The target is a DUF86 domain-containing protein from Alphaproteobacteria.

Target sequence: MAATKNPLVRLYHIRDEINGVALTLAGVDFDSYAASYSLKRTVERALQIISEAVKALPDDLLDRYPTSDWDRIRSLGNFLRHEYHHIDLEQLWLIATEKLPELRPIVAMMITDLER

Starting minibinder sequence: MSYPQVFVEVMIEDIELVLSVGGGDAKRLLKALRAQSKAALFLIRRSPDGSEEAERLLREIIREIEEYSGDAEEVLRRILAKLREIRAQ

Predicted complex (target, then binder):
């Protein structure tokens, strides 16, 4: 089942990026994030990787987990590339510190379902 | 692992991380846990993995987050204790 193996690899990438952001930002407040070139670039790159991986997931898989806004996640990478002058640091911070944690258990369940 | 077991493990990891760095993120994590618990409840109700016990626990967690007053870190510790009890079963 080639499609099953392919979605798993992309889900592992999403999981790893979410976990990496959580560890990177643990104990970091917004002012420290906003002042740090490396933290900002790390979050931006992680969000781009997540967005690209979600774009590669089949729609019939995503439809089984309607608890997440997959369309918004898929659009995020393009928004980062084309609207970067309008990107609010606080919005990226909220995505990284609120939306990614919200997504973690859903991704874990998707992985569990596909590994069965 | 079942859906309830997966959600319990992820929630424990999130809470432990926030508490390990001093709990400054506690209010923000409670907001995420509320959303996670509602999502878990929706998926568990539609899954053969679900149970009345898991649903009751998730509703209890949601209520605690929605109704708490005072220290968000103390709420996290109470939720963590409940999740650890479930994991041990």
């Amino acid at each position: 089942m080639a499609a099953t193996k392919n979605p798993l690899v992309r889900l592992y990438h999403i999981r790893d990026e979410i976990n990496g952001v959580a560890l990177t930002l643990a104990g970091v407040d917004f002012d420290s994030y906003a002042a740090s070139y490396s933290l900002k670039r790390t979050v931006e790159r992680a969000l781009q990787i997540i967005s690209e991986a979600v774009k590669a997931l089949p729609d019939d898989l995503l439809d089984r987990y309607p608890t997440s806004d997959w369309d918004r996640i898929r659009s995020l990478g393009n928004f980062l590339r084309h609207e970067y002058h309008h990107i609010d640091l606080e919005q990226l911070w909220l995505i990284a510190t609120e939306k990614l944690p919200e997504l973690r258990p859903i991704v874990a369940m998707m992985i569990t379902d596909l590994e069965r | 692992m079942s859906y309830p077991q997966v959600f319990v493990e992820v929630m424990i990891e999130d809470i432990e991380l926030v508490l390990s760095v001093g709990g400054g993120d506690a209010k923000r994590l409670l907001k995420a846990l509320r959303a996670q618990s509602k999502a878990a409840l929706f998926l568990i109700r539609r899954s053969p993995d679900g149970s009345e016990e898991a649903e009751r626990l998730l509703r209890e967690i949601i209520r605690e987050i929605e109704e708490y007053s005072g220290d968000a870190e103390e709420v996290l510790r109470r939720i963590l204790a409940k999740l650890r009890e479930i994991r041990a079963q």

Every structure and every judgment of binding here comes from computation, and none has been measured.

## Round 1: V21A

Should the binder mutation V21A be avoided?

Result: In this design, yes; predicted binding drops sharply. V21, in the binder's first helix, rests against A26 and G27 in a target loop. The shorter alanine reaches only A26, and elsewhere binder L43 loses its contact with target T67. Either loss could contribute to the drop. The starting design remains the incumbent.

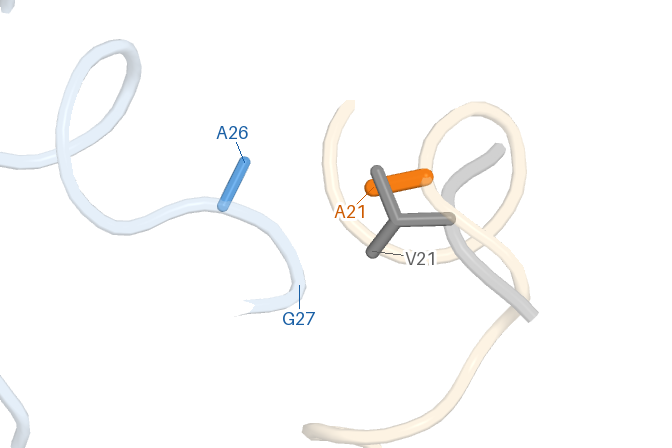
V21A beside target A26 and G27, with the old side chain in gray, the new one in orange and target residues in blue. Each close-up shows one of several predicted models, with close polar atoms joined by dashes; the text follows the consensus of the predictions, so the two can differ.

## Round 2: D25T

What is the verdict on D25T: tighter, looser or the same?

Result: Looser, by prediction. D25 lies in a binder loop and only grazes target G27 and V28, while threonine makes no lasting contact. So faint a touch hardly explains the loss, though the aspartate's charge or its influence on loop shape may matter. D25 stays.

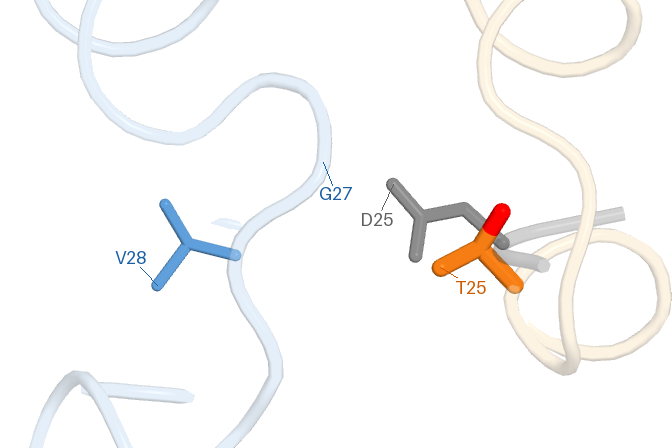
D25T with target G27 and V28.

## Round 3: V21D

Which way does binding move with V21D?

Result: Steeply downward, in the prediction. Valine offers a nonpolar surface to target A26 and G27. The aspartate variant cannot be placed reliably on the target, so its contacts are unknown. A plausible cause is the cost of taking a charged group out of water without giving it a partner. The mutation is dropped.

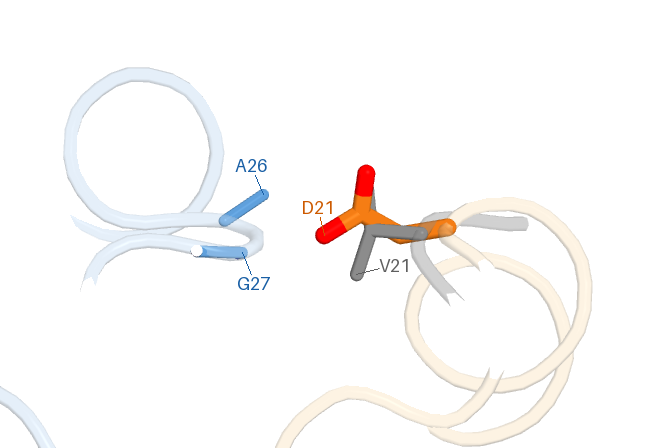
V21D laid onto the earlier design's pose, beside target A26 and G27.

## Round 4: F42Q

Say we put F42Q into the binder. Gain, loss or no real change?

Result: A predicted loss. F42, in the binder's second helix, lies across target loop residues P66 and T67, whereas glutamine touches only T67. Aromatic rings stack well against proline, and a flexible polar side chain is probably a poor substitute. The incumbent keeps F42.

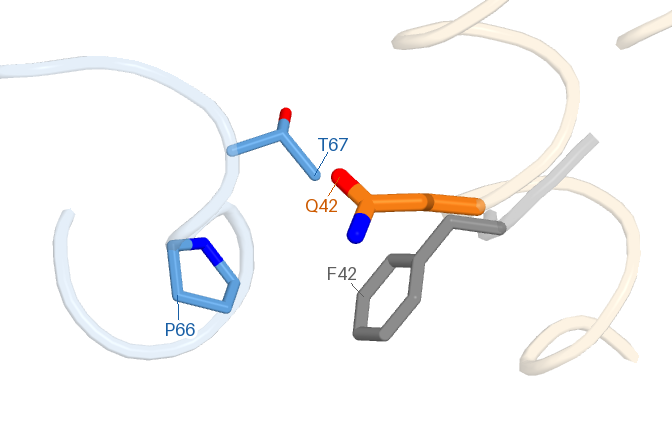
F42Q with target P66 and T67.

## Round 5: V8T

What would you expect V8T to do to binding, if anything?

Result: It is predicted to strengthen it. Neither valine nor the similarly shaped but more polar threonine makes steady contact with the target from this first-helix position. Elsewhere, binder A39 gains a contact with target I106, which may reflect a small shift in how the binder sits, but the contacts offer no direct explanation. V8T is carried forward in the new incumbent.

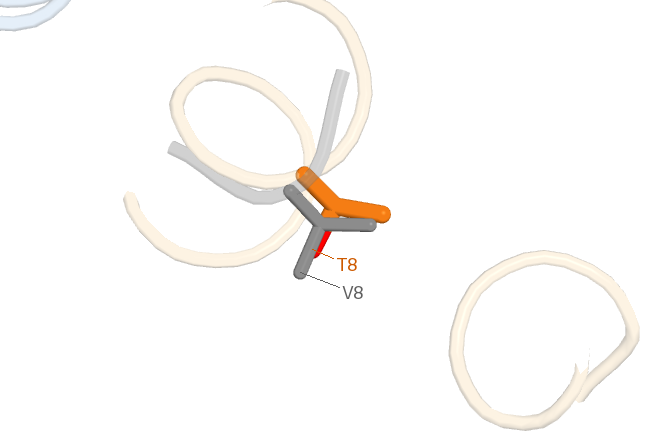
V8T, with no target residue close enough to be drawn.

## Round 6: L43Y

Does L43Y leave binding better or worse than the incumbent's?

Result: Better, as modelled. From the second helix, L43 touches target Y65, I106 and M109. Tyrosine keeps these partners, extends to P66 and T67, and forms hydrogen bonds with T67, including to its backbone. It seems to suit a site that pairs a nonpolar patch for the ring with a polar loop for the hydroxyl.

The neighbours adjust too. Binder F7 gains contact with target P105 and I106, while binder Q36 loses its packing against target E102 and binder A39 eases away from target T67 and I106. The incumbent becomes V8T+L43Y.

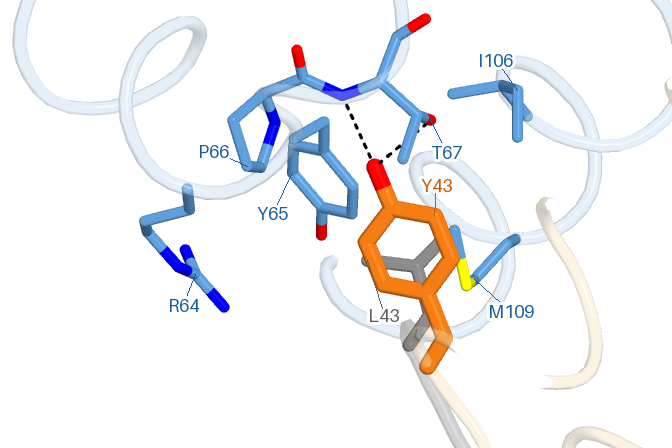
L43Y among target R64, Y65, P66, T67, I106 and M109.

## Round 7: Y3W

Is Y3W a mutation to avoid?

Result: Yes, computed binding falls. Y3, early in the first helix, sits against target M109 and D113 and hydrogen-bonds to D113. Tryptophan does all the same things, so the contacts do not explain why the larger ring fares worse. Y3 is retained.

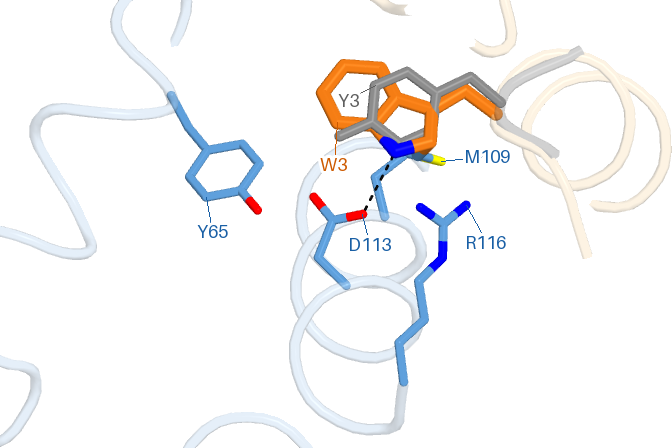
Y3W with target Y65, M109, D113 and R116.

## Round 8: F42Y

Tighter, looser or the same with F42Y?

Result: About the same, by prediction. Both rings cover target P66 and T67, and the added hydroxyl finds no new partner. Set beside F42Q, this suggests that the aromatic ring is the useful feature. The incumbent is unchanged.

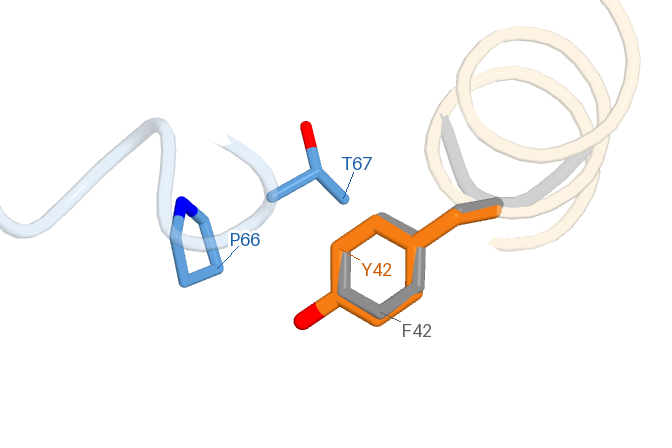
F42Y with target P66 and T67.

## Round 9: V6I

In which direction does V6I move binding?

Result: Nowhere much; predicted binding stays flat. In the incumbent, first-helix V6 nestles against A108, M109 and T112 on a target helix. Isoleucine meets the same residues, so its extra carbon appears to fit without adding anything useful. V6 stays.

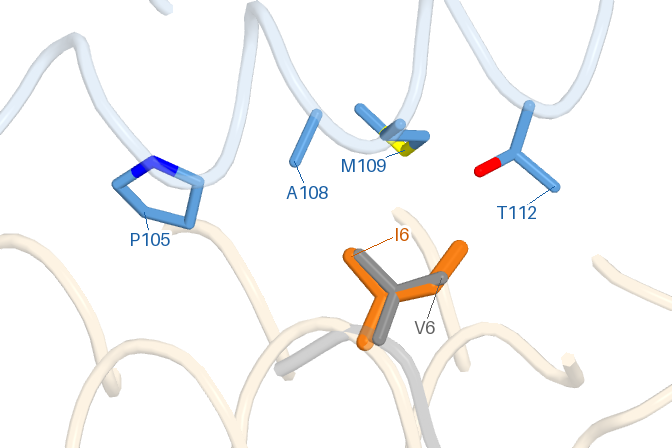
V6I with target P105, A108, M109 and T112.

## Round 10: Y68K

Suppose the binder carries Y68K. Gain, loss or no real change?

Result: No real change is predicted. Position 68 is in a binder loop, where neither tyrosine nor lysine keeps hold of the target. That probably explains why a ring can give way to a positive charge with so little effect. The mutation is not kept.

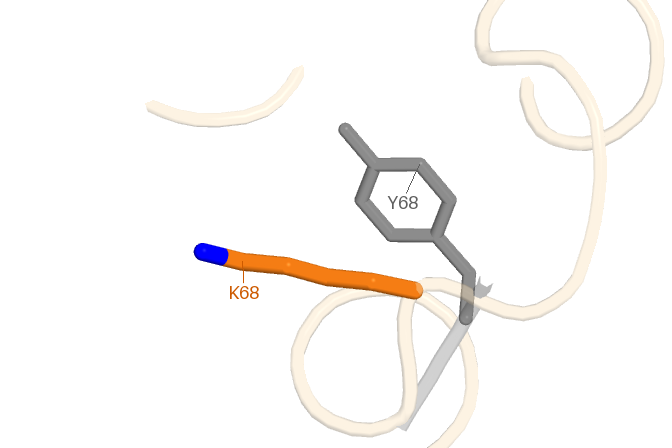
Y68K, with no target residue near enough to be shown.

## Round 11: F7M

What, if anything, should F7M do to the strength of binding?

Result: It is expected to weaken it greatly. F7, in the first helix, covers a nonpolar patch formed by target P105, I106 and M109. Methionine retains P105 and M109 but misses I106. Since both side chains are hydrophobic, the likely difference is shape: a broad, rigid ring fills this site better than a thin, flexible chain. F7 remains.

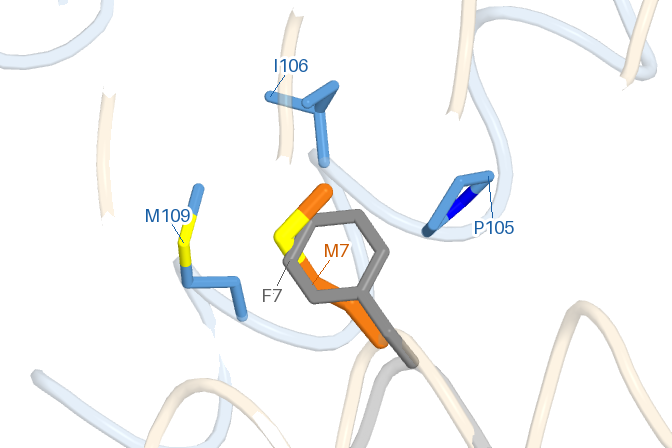
F7M with target P105, I106 and M109.

## Round 12: V21A

Is binding better or worse when V21A is made on the V8T+L43Y incumbent?

Result: Neither; modelled binding is about equal. As in round 1, alanine keeps target A26 and gives up G27, but this time nothing is lost elsewhere. Perhaps Y43 holds the binder in place more firmly than L43 did, although the backgrounds also differ by V8T and the two effects are not separated. The cost of a mutation can depend on the rest of the design. V21 stays.

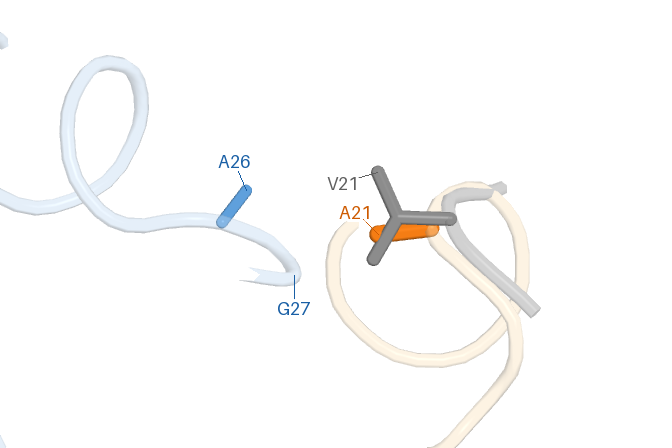
V21A with target A26 and G27.

## Round 13: A35M

Should we steer clear of A35M?

Result: Not necessarily; it is predicted to be neutral. A35, in the second helix, touches target E102, and the much longer methionine touches only that same glutamate. The extra nonpolar bulk apparently finds no pocket to fill. The incumbent keeps alanine.

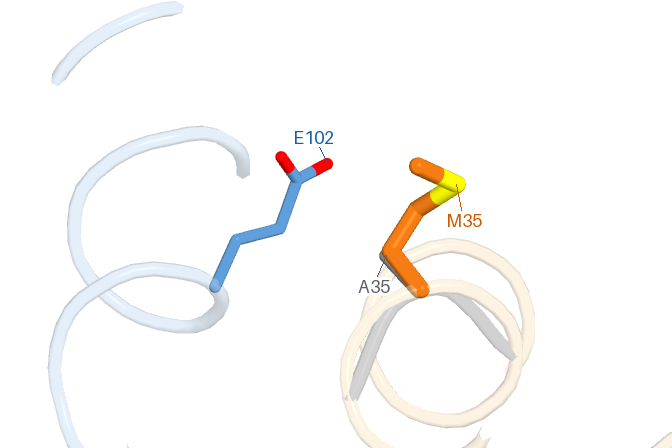
A35M beside target E102.

## Round 14: D25E

What is your verdict on D25E: tighter, looser or the same?

Result: Much the same, as computed. In the incumbent, binder D25 hydrogen-bonds to the backbone of target G27. Glutamate gives up that bond and merely brushes target V28 and D29, so the bond seems dispensable. The contrast with D25T could mean that an acidic side chain is preferred, though that mutation was made in an earlier design. D25 is retained.

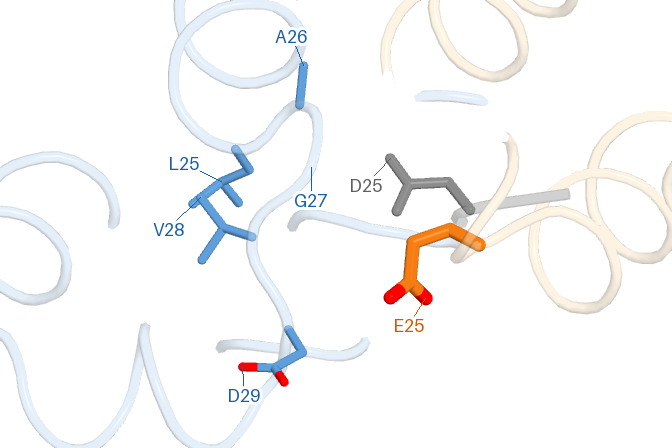
D25E with target L25, A26, G27, V28 and D29.

## Round 15: A39T

Which way does A39T send binding?

Result: Neither way; the prediction is roughly level. A39, in the second helix, has only glancing contact with target T67 and I106. Threonine settles against I106, but binder F7 and Y43 both lose their contact with that residue. The gain and the losses may cancel. The incumbent stands.

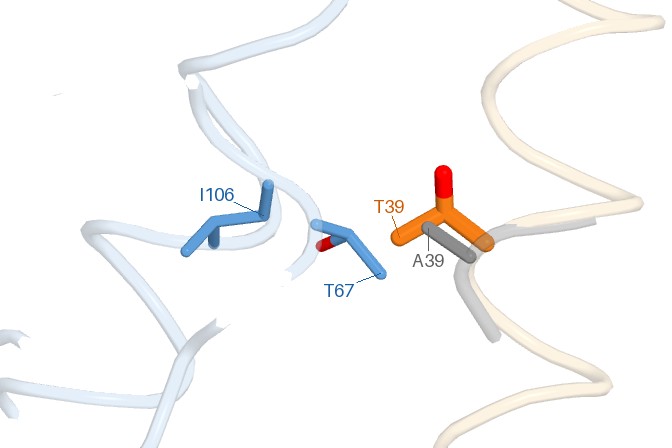
A39T with target T67 and I106.

## Round 16: Y43N

Say we introduce Y43N. Gain, loss or no real change in binding?

Result: A large predicted loss. Y43 spans the target loop at Y65, P66 and T67 and the target helix at I106 and M109, while hydrogen-bonding to T67. With asparagine, no trustworthy arrangement of the complex emerges, so no new contacts can be described. Asparagine can form hydrogen bonds, but presumably lacks the reach and nonpolar surface this site needs. Y43 stays.

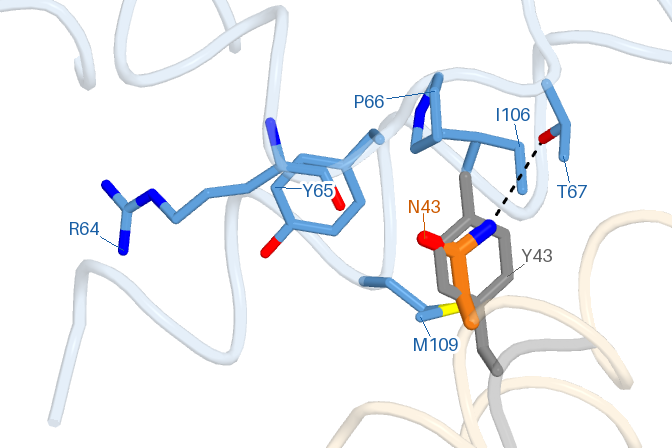
Y43N with target R64, Y65, P66, T67, I106 and M109.

## Round 17: Y43S

What effect on binding would you expect from Y43S, if any?

Result: Predicted binding is far weaker. Serine only skims target T67, I106 and M109, and tyrosine's close packing and hydrogen bonds are gone. Binder F7 also loses target I106. A hydroxyl seems to be of little use here without the ring that fills the space and carries it to T67. The mutation is discarded.

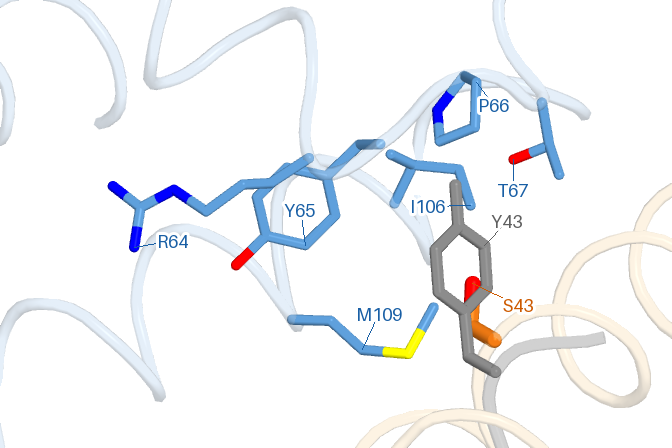
Y43S with target R64, Y65, P66, T67, I106 and M109.

## Round 18: D49E

Does the binder hold the target better or worse with D49E?

Result: Neither; binding is predicted to be about equal. D49, in a binder loop, forms a salt bridge with target R116, and glutamate preserves it. The long, flexible arginine can probably accommodate either length of acid. The incumbent keeps D49.

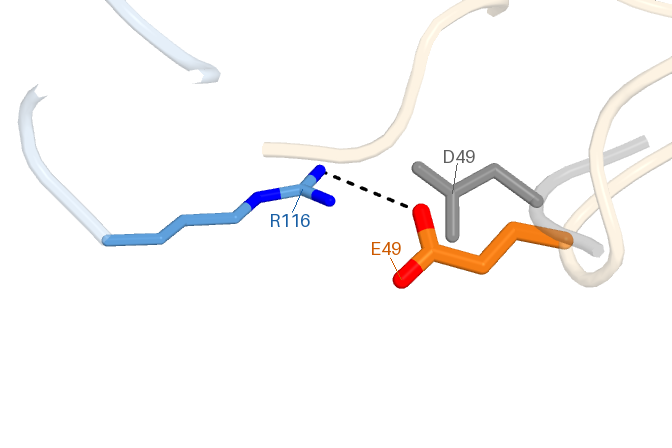
D49E beside target R116.

## What the target asks of a binder

The best design overall is V8T+L43Y. It is predicted to bind far better than the starting design, and its interface is modelled with confidence.

Final sequence: MSYPQVFTEVMIEDIELVLSVGGGDAKRLLKALRAQSKAALFYIRRSPDGSEEAERLLREIIREIEEYSGDAEEVLRRILAKLREIRAQ

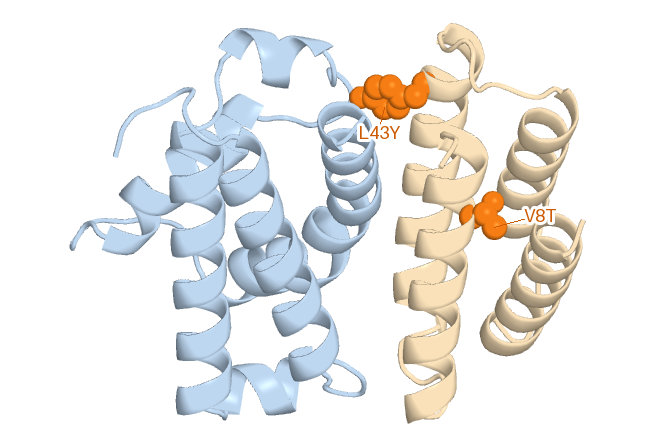
The whole final complex, with the target in pale blue, the binder in pale orange and the side chains changed by V8T+L43Y as orange spheres.

The predictions favor aromatic rings around the target's nonpolar P105, I106 and M109 and the adjoining loop from Y65 to T67. At binder position 43, tyrosine does best of the residues tried, combining broad packing with hydrogen bonds to target T67, and small polar residues do very poorly. Position 7 strongly prefers phenylalanine to methionine. Position 42 accepts phenylalanine or tyrosine but suffers with glutamine. A larger ring is not automatically better, since position 3 prefers tyrosine to tryptophan.

Around this core, valine and isoleucine serve equally at binder position 6. Valine is the safest choice at 21, where aspartate is heavily penalized in the starting design and alanine is tolerated only in the improved one. Either acid suits position 25, and likewise position 49 opposite target R116, while the larger side chains tried at 35 and 39 bring no gain. Threonine is favored over valine at 8, apparently through an indirect effect.

The modelled interface also includes salt bridges from binder E13 and D14 to target R104 and from binder K31 to target E98, along with packing by binder V10, L17, R28 and Q36. These positions were never varied, so their preferences are unknown. Above all, the predictions favor keeping F7 and Y43, and warn against trading those rings for slimmer or small polar side chains.